# Questions put to a binder of Probable RNA 2'-phosphotransferase

The target is Probable RNA 2'-phosphotransferase from Bacillales; the sequence shown may be one domain of it.

Target sequence: MLNHTAEVSLSKFMTKLLRHTPAEYGLLLDPEDGSCLLEDLQRVIHAAPKWAGITEEDIRQVVRNSEKQRFAIEEDRIKARYGHSHAKLAYEPGVPPEVLYHGTHQAALPSIFKEGLLPMGRQYVHLSEGLHFASLAGSRRGKLILLAVDTVKAVHLGVTFYYAGNEVWLSEPVPPACIALREEP

Starting binder, 64 residues: QDYLDEEEFQELMSKMREYFTKNSKLSDKQLEEMFDDKEEKYEETKEIDYDNMQAFFLEVQLAQ

In silico complex, binder last:
């Protein structure tokens, strides 16, 4: 049984996983309602050494004791109750610009040019219309590698693109043939 | 390995926070939560590279 301090700390971590950055921790949420299996949430929580001993019942305790009803459990699934802008999980197909960009690092290139751009624990591949992240990063030390995606070719090969707003596009996996290195910004 | 050192990480986080404060529909609370979560991850592992930060950038954009 968790003490109050541990309950609060775990609640904050669960909010992070279910509302803000699930993909950073390899957690996939249901696109319709933002839920995941309790067992998947527990597995992700256990990856943090601080929480290695957390049981399913401990998670249920956090849910029961949440004063603002931040979470819901139905059978074996859990979700955050409050609407989140990131949890806009149904997108309409759109017509992308002819080129979209993706930032990566040197070690990923062999896999990308062999297998393509894959979601890698996210629901979709994330692409950008502009080079704004590269501009913010600013470094020319070889840490950031930019890829250009030929969207005209990708669409002809059956890839669907979705506009997520603010220059962000989402796509199904992108074949290697559509991907080229981009000069640094 | 291409991990960001603390100065690089904090500089990029600051620039990204400023960018999204000006250019997103996310509330200050949502932005604070997302960026605090990222800082906590950095403090736990120190294993964050530019690819990870690119993914974070786009996830924040997607969240709005």
């Amino acid at each position: 049984m968790l003490n109050h301090t541990a309950e609060v700390s775990l609640s904050k971590f669960m909010t992070k996983l279910l509302r803000h950055t699930p993909a950073e921790y390899g957690l996939l949420l249901d696109p319709e309602d933002g839920s995941c299996l309790l067992e998947d949430l527990q597995r992700v929580i256990h990856a943090a050494p601080k929480w290695a001993g957390i049981t399913e019942e401990d998670i249920r305790q956090v849910v029961r004791n949440s004063e603002k009803q931040r979470f819901a459990i139905e059978e074996d699934r859990i979700k955050a109750r409050y609407g989140h802008s990131h949890a806009k999980l149904a997108y309409e197909p759109g017509v992308p610009p002819e080129v979209l960009y993706h930032g990566t690092h040197q070690a990923a290139l062999p896999s990308i040019f062999k297998e393509g751009l894959l979601p890698m624990g996210r629901q979709y591949v994330h692409l950008s219309e502009g080079l704004h992240f590269a501009s913010l990063a600013g470094s020319r030390r070889g840490k950031l590698i930019l890829l250009a995606v030929d969207t005209v070719k990708a669409v002809h090969l059956g890839v669907t693109f979705y506009y997520a707003g603010n220059e962000v596009w989402l796509s199904e996996p992108v074949p290697p043939a559509c991907i080229a290195l981009r000069e640094e910004p | 390995q291409d991990y960001l050192d603390e100065e690089e990480f904090q500089e990029l986080m600051s620039k990204m926070r400023e960018y999204f404060t000006k250019n997103s529909k996310l509330s200050d609370k949502q932005l604070e939560e997302m960026f605090d979560d990222k800082e906590e991850k950095y403090e736990e592992t120190k294993e964050i590279d530019y690819d990870n930060m690119q993914a974070f950038f786009l996830e924040v954009q997607l969240a709005q």

Every structure here, and every change in binding, is a model's forecast; nobody has measured any of it.

## 1. Positions 41 and 59

Does the candidate with asparagine in place of Lys41 and aspartate in place of Glu59 hold on to the target more tightly? Seemingly not; its predicted grip stays similar, and the starting design remains the incumbent. Lys41, on the binder's second helix, has no lasting contact with the target, and neither does its replacement. Glu59, on the third helix, forms a salt bridge with the target's Arg122, and Asp59 keeps it. Aspartate is shorter but carries the same negative charge, which is probably why so little changes.

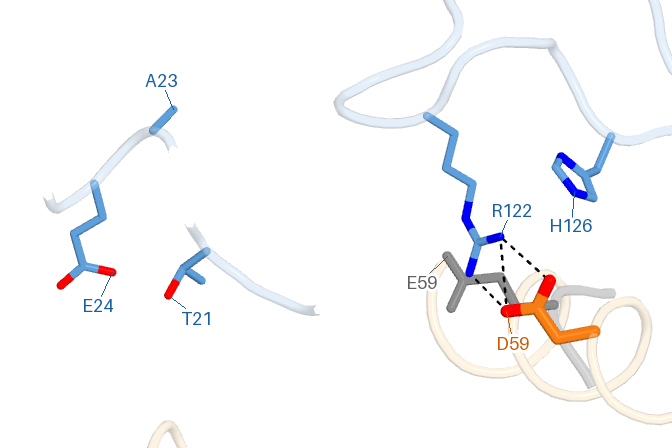
Aspartate in place of Glu59, with the old side chain in gray, the new one in orange and target residues including Glu24 and Arg122 in blue. These views use one predicted model apiece and draw its polar contacts as dashes; only those that persist from model to model count as bonds in the text.

## 2. Positions 5 and 38

Which direction does the affinity for the target move with threonine in place of Asp5 and glutamine in place of Lys38? Nowhere, by the prediction; it stays put, and the incumbent is unchanged. Asp5 lies in the loop at the start of the binder and Lys38 on helix 2, and neither has a lasting contact with the target to lose. The model gives no reliable placement for the new side chains, so their contacts can't be read. Both substitutions remove a charge, and at these two places that seems to matter little.

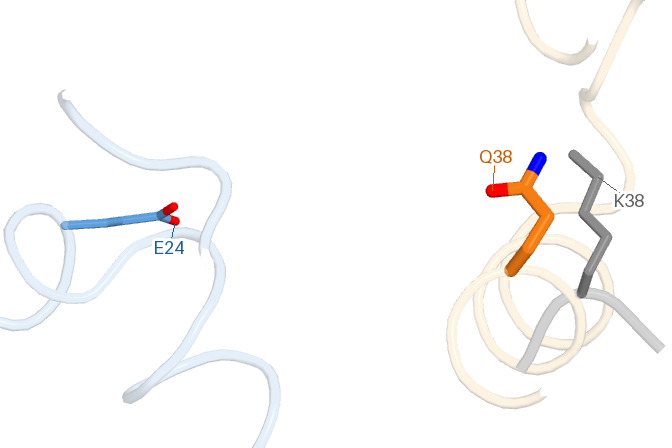
Glutamine in place of Lys38, shown near the target's Glu24.

## 3. Positions 2 and 50

With asparagine in place of Asp2 and tryptophan in place of Tyr50, does the binder still hold on to the target as well as before? Yes, just as well, the model expects, but no better, so the incumbent stays. Asp2, in the first loop, only grazes the target's His105 and Gln106; Asn2 hydrogen-bonds to His105 and rests against it. Tyr50, at the start of helix 3, lies against Ala137, Lys143 and Leu144. Trp50 gives up Leu144 and reaches His105, Phe133 and Arg140 instead. Why the added contacts bring no predicted gain, the contacts themselves don't say.

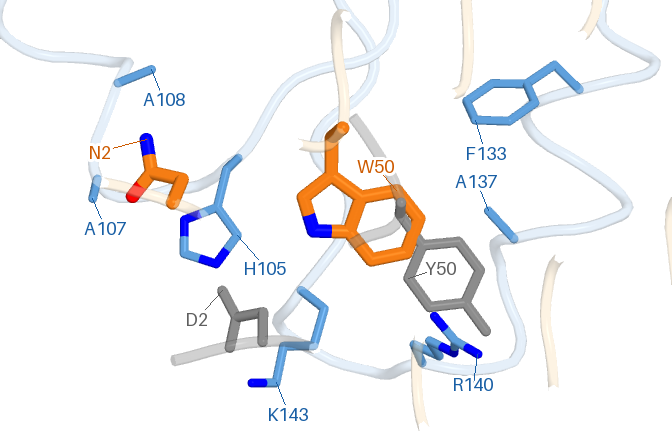
Tryptophan in place of Tyr50 and asparagine in place of Asp2, near target residues including His105, Phe133 and Lys143.

## 4. Positions 57 and 59

Suppose leucine were present in place of both Phe57 and Glu59, on helix 3. Would this binder become a poorer binder of the target? Yes, a poorer one, by the prediction, and the incumbent stands. Phe57 nestles among the target's His132, Phe133 and Leu136, while Glu59 holds its salt bridge with Arg122. The variant has no trustworthy modelled pose, so its new contacts are unknown. Leucine has no charge to pair with Arg122, which may be part of the cost, though the two substitutions can't be separated.

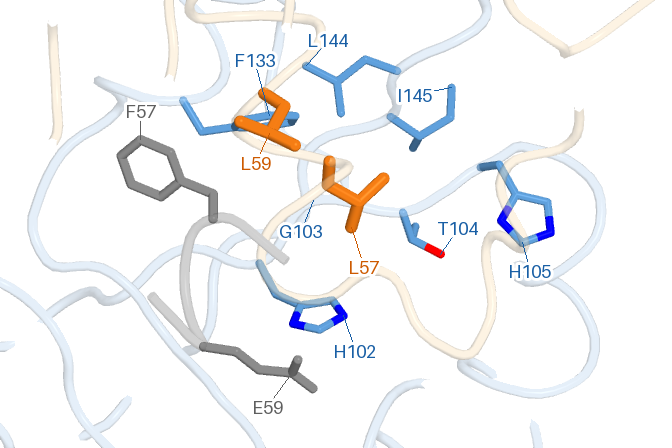
Leucine in place of Glu59 and of Phe57, laid onto the earlier design's pose, near target residues including His105, Phe133 and Leu144.

## 5. Positions 33 and 59

Does the candidate with tyrosine in place of Glu33 and aspartate in place of Glu59 hold on to the target more tightly? Seemingly not; its predicted grip stays similar, and the incumbent remains. Glu33, on helix 2, has no lasting contact, whereas Tyr33 settles against the target's Thr15 and His20. Asp59 keeps the salt bridge with Arg122 and touches Thr21, but sits near Glu24, another negative charge. Elsewhere, the binder's Glu8 loses its salt bridge with Lys143. Perhaps these gains and losses roughly cancel.

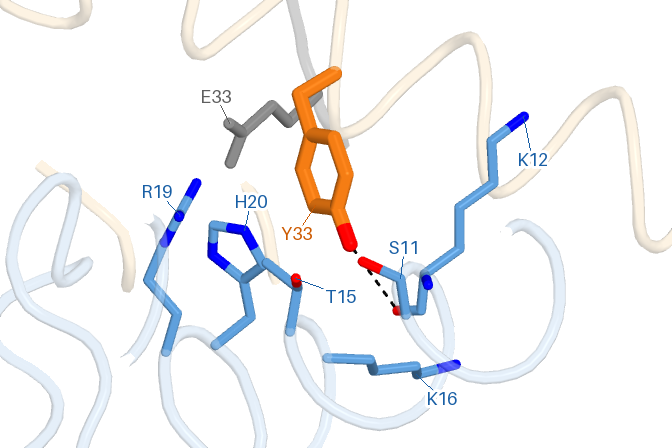
Tyrosine in place of Glu33, near target residues including Thr15, Arg19 and His20.

## 6. Positions 51 and 58

Which direction does the affinity move with serine in place of Asp51 and alanine in place of Leu58, both on helix 3? Nowhere, as far as the model can tell, and the incumbent is kept. That may surprise you. Asp51 hydrogen-bonds to the target's Thr104 and His105, and Leu58 lies against His126 and Val168, so both substitutions shorten side chains that are in use. The variant's pose is too uncertain to show what replaces those contacts, and the result stays unexplained.

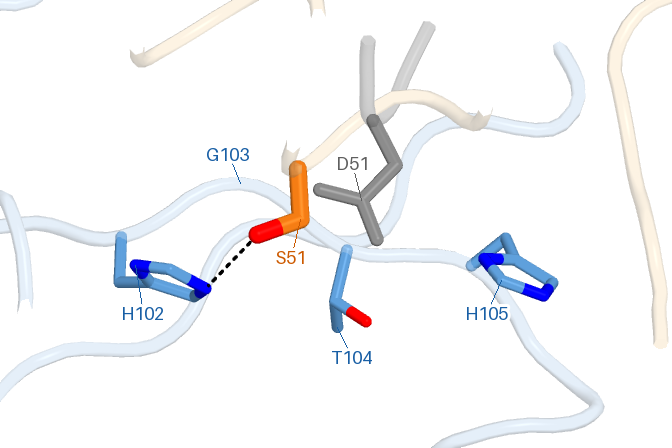
Serine in place of Asp51, near the target's His102, Gly103, Thr104 and His105.

## 7. Positions 50 and 64

With phenylalanine in place of Tyr50 and asparagine in place of Gln64, does the binder still hold on to the target as well as before? Yes, just as well, by the prediction; the incumbent isn't displaced. Phe50 touches the same three target residues as Tyr50 did: Ala137, Lys143 and Leu144. At the binder's tail, residue 64 makes only glancing contact with Asn166 before and after. The modelled pose shifts somewhat. Phenylalanine is tyrosine without its hydroxyl, so that group is probably not essential here.

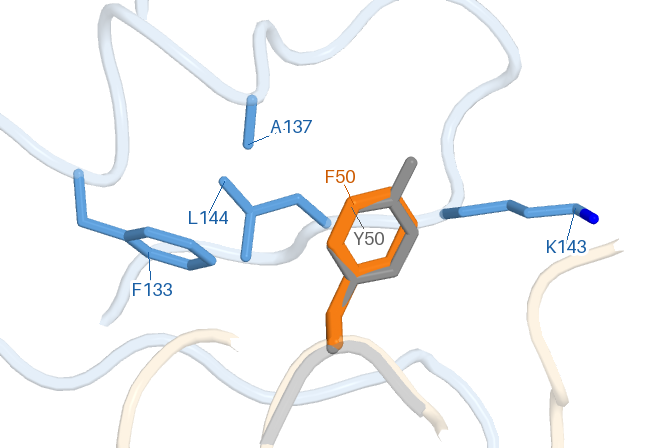
Phenylalanine in place of Tyr50, with the old binder laid onto the new pose, near the target's Phe133, Ala137, Lys143 and Leu144.

## 8. Positions 8 and 41

Suppose alanine were present in place of Glu8, on helix 1, and leucine in place of Lys41, on helix 2. Would this become a poorer binder of the target? No, about as good as before, the model suggests, and the incumbent stays. Glu8 loses its salt bridge with the target's Lys143, since alanine has no charge to offer. Position 41 still touches nothing lastingly. But the pose shifts, and the binder's Glu40 now forms salt bridges with Lys68 and Arg70. These new charge pairs may make up for the lost one.

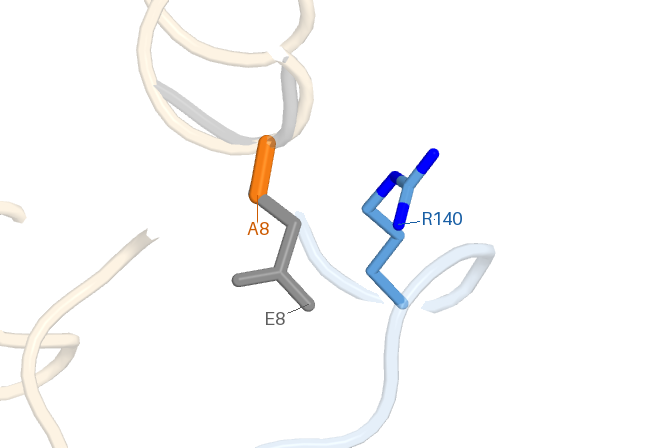
Alanine in place of Glu8, with the old binder laid onto the new pose, near the target's Arg140.

## 9. Positions 34 and 51

Does the candidate with tryptophan in place of Met34 and glutamate in place of Asp51 hold on to the target more tightly? Seemingly yes; it is predicted to bind better, and with both substitutions it becomes the incumbent. Met34, on helix 2, has no lasting contact, and Trp34 only brushes the target's His20. Glu51 keeps the hydrogen bond to Thr104 and exchanges the one to His105 for one to His102. Glutamate keeps the acid on a longer side chain, which may suit this polar stretch, but the pair can't be split.

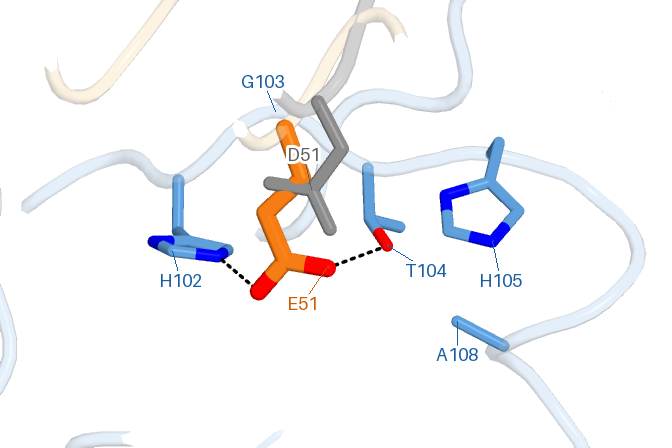
Glutamate in place of Asp51, near target residues including His102, Thr104 and His105.

## 10. Positions 50 and 62

Which direction does the affinity move with leucine in place of Tyr50 and alanine in place of Leu62, both on helix 3? Upward, and by a large predicted margin; both are carried forward in a new incumbent. Leu50 keeps Lys143 and Leu144 but leaves Ala137. Ala62 stays against Ala164 and adds Val168. Around them, the binder's Met16 now meets Phe133 and Ala55 meets Arg122, while Lys38 comes near Arg122, a like charge. Smaller side chains may let the surfaces fit together more closely, though neither substitution can claim the gain alone.

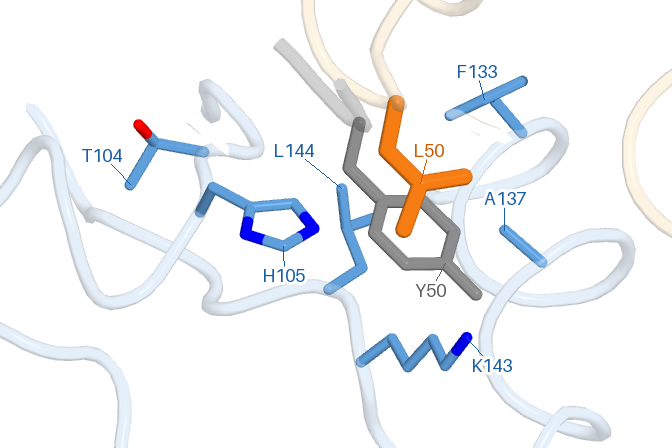
Leucine in place of Tyr50, near target residues including Phe133, Lys143 and Leu144.

## 11. Positions 2 and 51

With asparagine in place of Asp2 and arginine in place of Glu51, does the binder still hold on to the target as well as before? Yes, and even better, by the prediction, so both substitutions join the incumbent. Asn2 adds a hydrogen bond to His105, which Asp2 merely touched. Arg51 keeps the hydrogen bond to His102, loses the one to Thr104 while still touching that residue, and also meets His105. Leu50 loses its contacts with Lys143 and Leu144. The contacts show a trade rather than a clear cause for the gain.

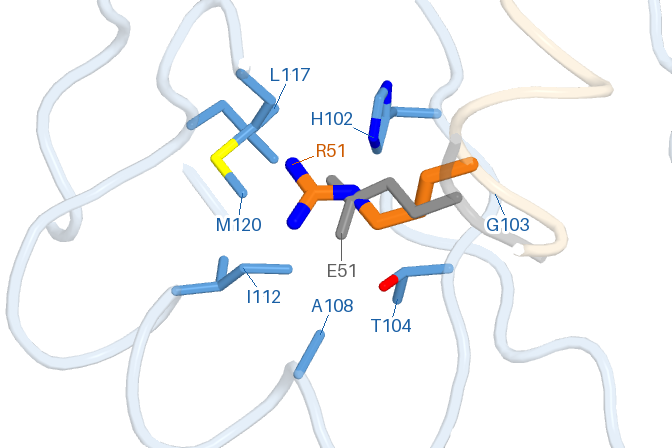
Arginine in place of Glu51, near target residues including His102, Thr104 and Met120.

## 12. Positions 12 and 33

Suppose alanine were present in place of Leu12 and glutamine in place of Glu33. Would this become a poorer binder of the target? Yes, a much poorer one, by the prediction, and the incumbent holds. Leu12, on helix 1, lies against the target's Phe133 and Ala137; Ala12 has no lasting contact. Glu33 now hydrogen-bonds to His86 in the incumbent, and Gln33 loses that. The pose shifts, and a new salt bridge from the binder's Glu7 to Arg140 doesn't rescue it. Alanine's small size probably leaves the greasy patch poorly covered.

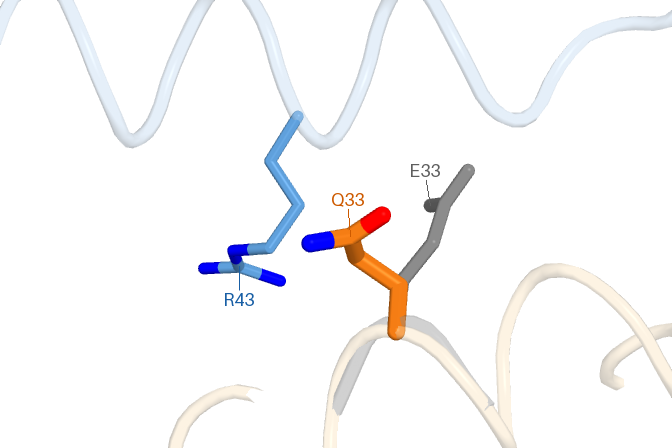
Glutamine in place of Glu33, with the old binder laid onto the new pose, near the target's Arg43.

## 13. Positions 2 and 33

Does the candidate with arginine in place of Asn2 and tryptophan in place of Glu33 hold on to the target more tightly? Seemingly not; its predicted grip loosens greatly, and the incumbent stays. Arg2 only skims His105, where Asn2 had a hydrogen bond. Trp33 loses the bond to His86 and just grazes Lys68. As the pose shifts, Met16 leaves Phe133 and Arg51 drops its hydrogen bond to His102. The loss of polar contacts at several points is a likely reason, shared between the two substitutions.

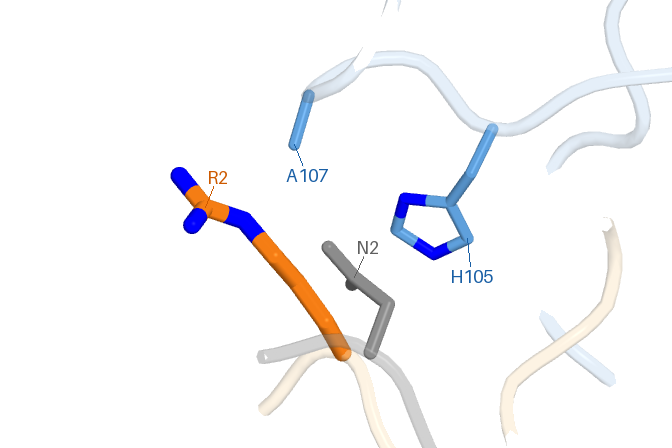
Arginine in place of Asn2, near the target's His105 and Ala107.

## 14. Positions 54 and 62

Which direction does the affinity move with threonine in place of Gln54 and tryptophan in place of Ala62, both on helix 3? Sharply downward, the model predicts, and the incumbent is kept. Yet Trp62 touches more of the target than Ala62 did, adding His126 and Leu170 to Ala164 and Val168. Thr54 keeps its hydrogen bond to the backbone of Gly103 but loses the one to His102, and Met16 leaves Phe133. Tryptophan may simply be too bulky for this spot, so that touching more doesn't mean fitting better.

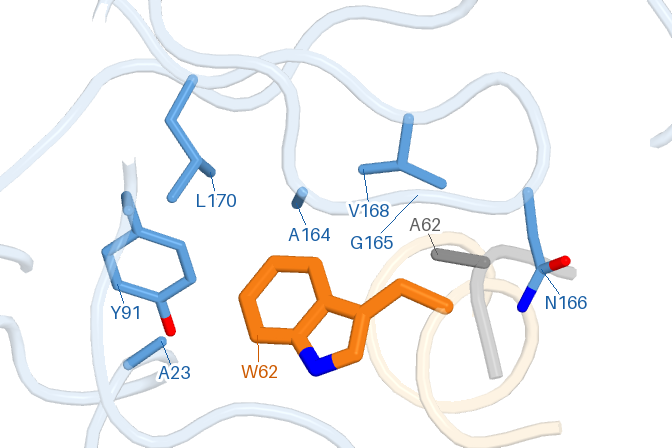
Tryptophan in place of Ala62, near target residues including Tyr91, Ala164, Asn166 and Val168.

## 15. Positions 11 and 61

With aspartate in place of Glu11, on helix 1, and proline in place of Gln61, on helix 3, does the binder still hold on to the target as well as before? No, it is predicted to hold on far less well, and the incumbent stays. Glu11 makes only slight contact with Arg141. Gln61 does more: its backbone and its side chain each hydrogen-bond to Asn166, and it rests against Val168. The variant has no dependable pose. Proline tends to disrupt helices, so it is the likelier culprit, though untested alone.

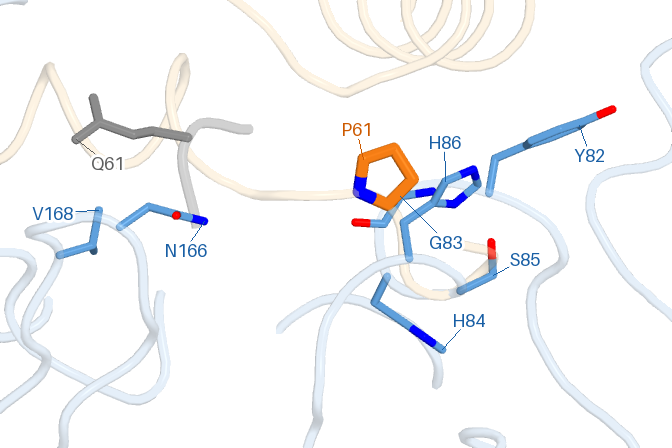
Proline in place of Gln61, laid onto the earlier design's pose, near target residues including His86, Asn166 and Val168.

## 16. Positions 15 and 37

Suppose glycine were present in place of Lys15, on helix 1, and tryptophan in place of Asp37, on helix 2. Would this become a poorer binder of the target? Yes, a far poorer one, by the prediction, and the incumbent is unmoved. Lys15 lies along the target's Leu136, while Asp37 has no lasting contact. No reliable pose shows where Trp37 goes. Glycine has no side chain to cover Leu136 and tends to loosen a helix, which may explain part of the loss.

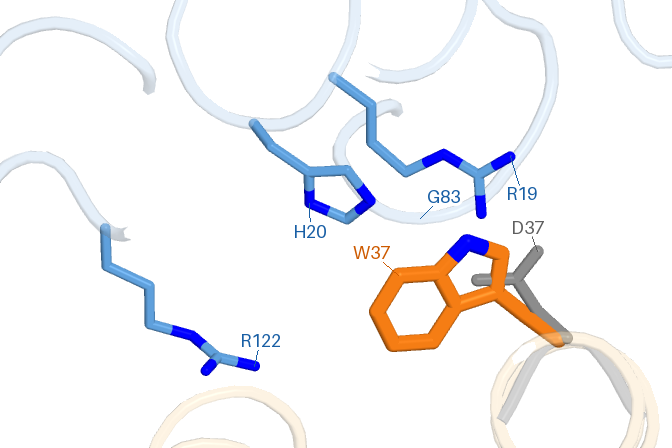
Tryptophan in place of Asp37, laid onto the earlier design's pose, near the target's Arg19, His20, Gly83 and Arg122.

## 17. Positions 57 and 59

Does the candidate with tyrosine in place of Phe57 and asparagine in place of Glu59 hold on to the target more tightly? Seemingly not; its grip is predicted to loosen greatly, and the incumbent remains. Phe57 still sits among His132, Phe133 and Leu136, and Glu59 still pairs with Arg122. The variant's own contacts can't be trusted. Asparagine is neutral and can't form that salt bridge, a plausible part of the cost; what Tyr57 contributes is unclear.

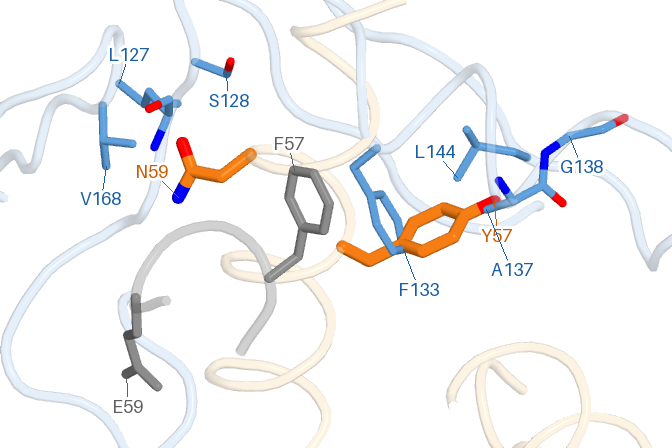
Asparagine in place of Glu59 and tyrosine in place of Phe57, laid onto the earlier design's pose, near target residues including Ser128, Phe133 and Val168.

## 18. Positions 34 and 37

Which direction does the affinity move with histidine in place of Trp34 and glutamine in place of Asp37, both on helix 2? Downward, by the prediction, and the incumbent stays. Trp34 now lies against the target's His86, and His34 has no lasting contact at all. Gln37 picks up Tyr82, and Leu50 regains Leu144, but Met16 leaves Phe133. Histidine's smaller, more polar ring probably covers less of the target than tryptophan's.

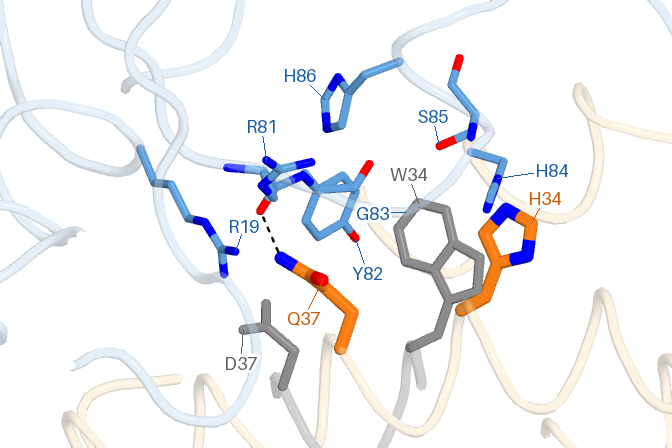
Glutamine in place of Asp37 and histidine in place of Trp34, near target residues including Tyr82, Ser85 and His86.

## What this target wants from a binder

The best design overall is the incumbent from question 11, predicted to bind far better than the start. It carries Asn2, Trp34, Leu50, Arg51 and Ala62.

Final binder: QNYLDEEEFQELMSKMREYFTKNSKLSDKQLEEWFDDKEEKYEETKEIDLRNMQAFFLEVQAAQ

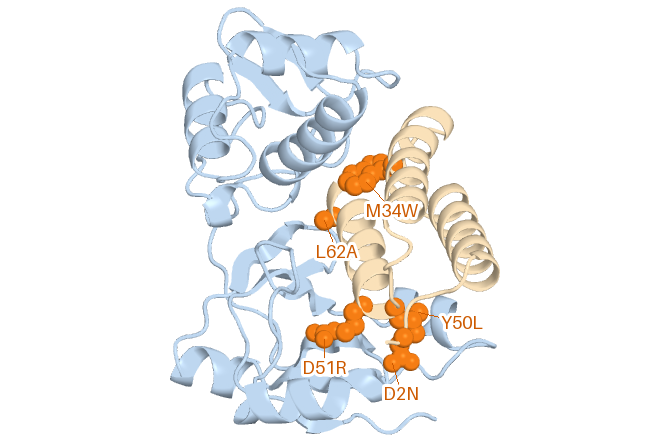
The whole final complex, with the target in pale blue, the binder in pale orange and the side chains that differ from the start as orange spheres.

What do the predictions favor? First, a greasy face against the target's Phe133, Leu136 and Ala137. Leu12, Met16 and Phe57 serve it, with Lys15 and Tyr19 alongside. Trimming Leu12 or Lys15, or replacing Phe57, coincides with losses, though always in company with another substitution.

Second, an acid at position 59 facing Arg122. Aspartate does about as well as glutamate in the starting design, while both neutral replacements appear in weaker candidates.

Third, polar side chains around His102 to His105. Asn2, Arg51 and Gln54 meet this stretch, and position 51 tolerates several polar residues. Arginine at position 2 is best avoided, if tentatively.

Fourth, a small residue at position 62, beside Ala164 and Val168, and an unbroken helix at Gln61, which grips Asn166. Tryptophan at 62 and proline at 61 both come with large predicted losses.

Last, near His86, Trp34 and Glu33 look worth keeping in the final design. At position 50, leucine arrives with the largest gain, but tryptophan and phenylalanine cost nothing noticeable earlier, so the preference there remains uncertain.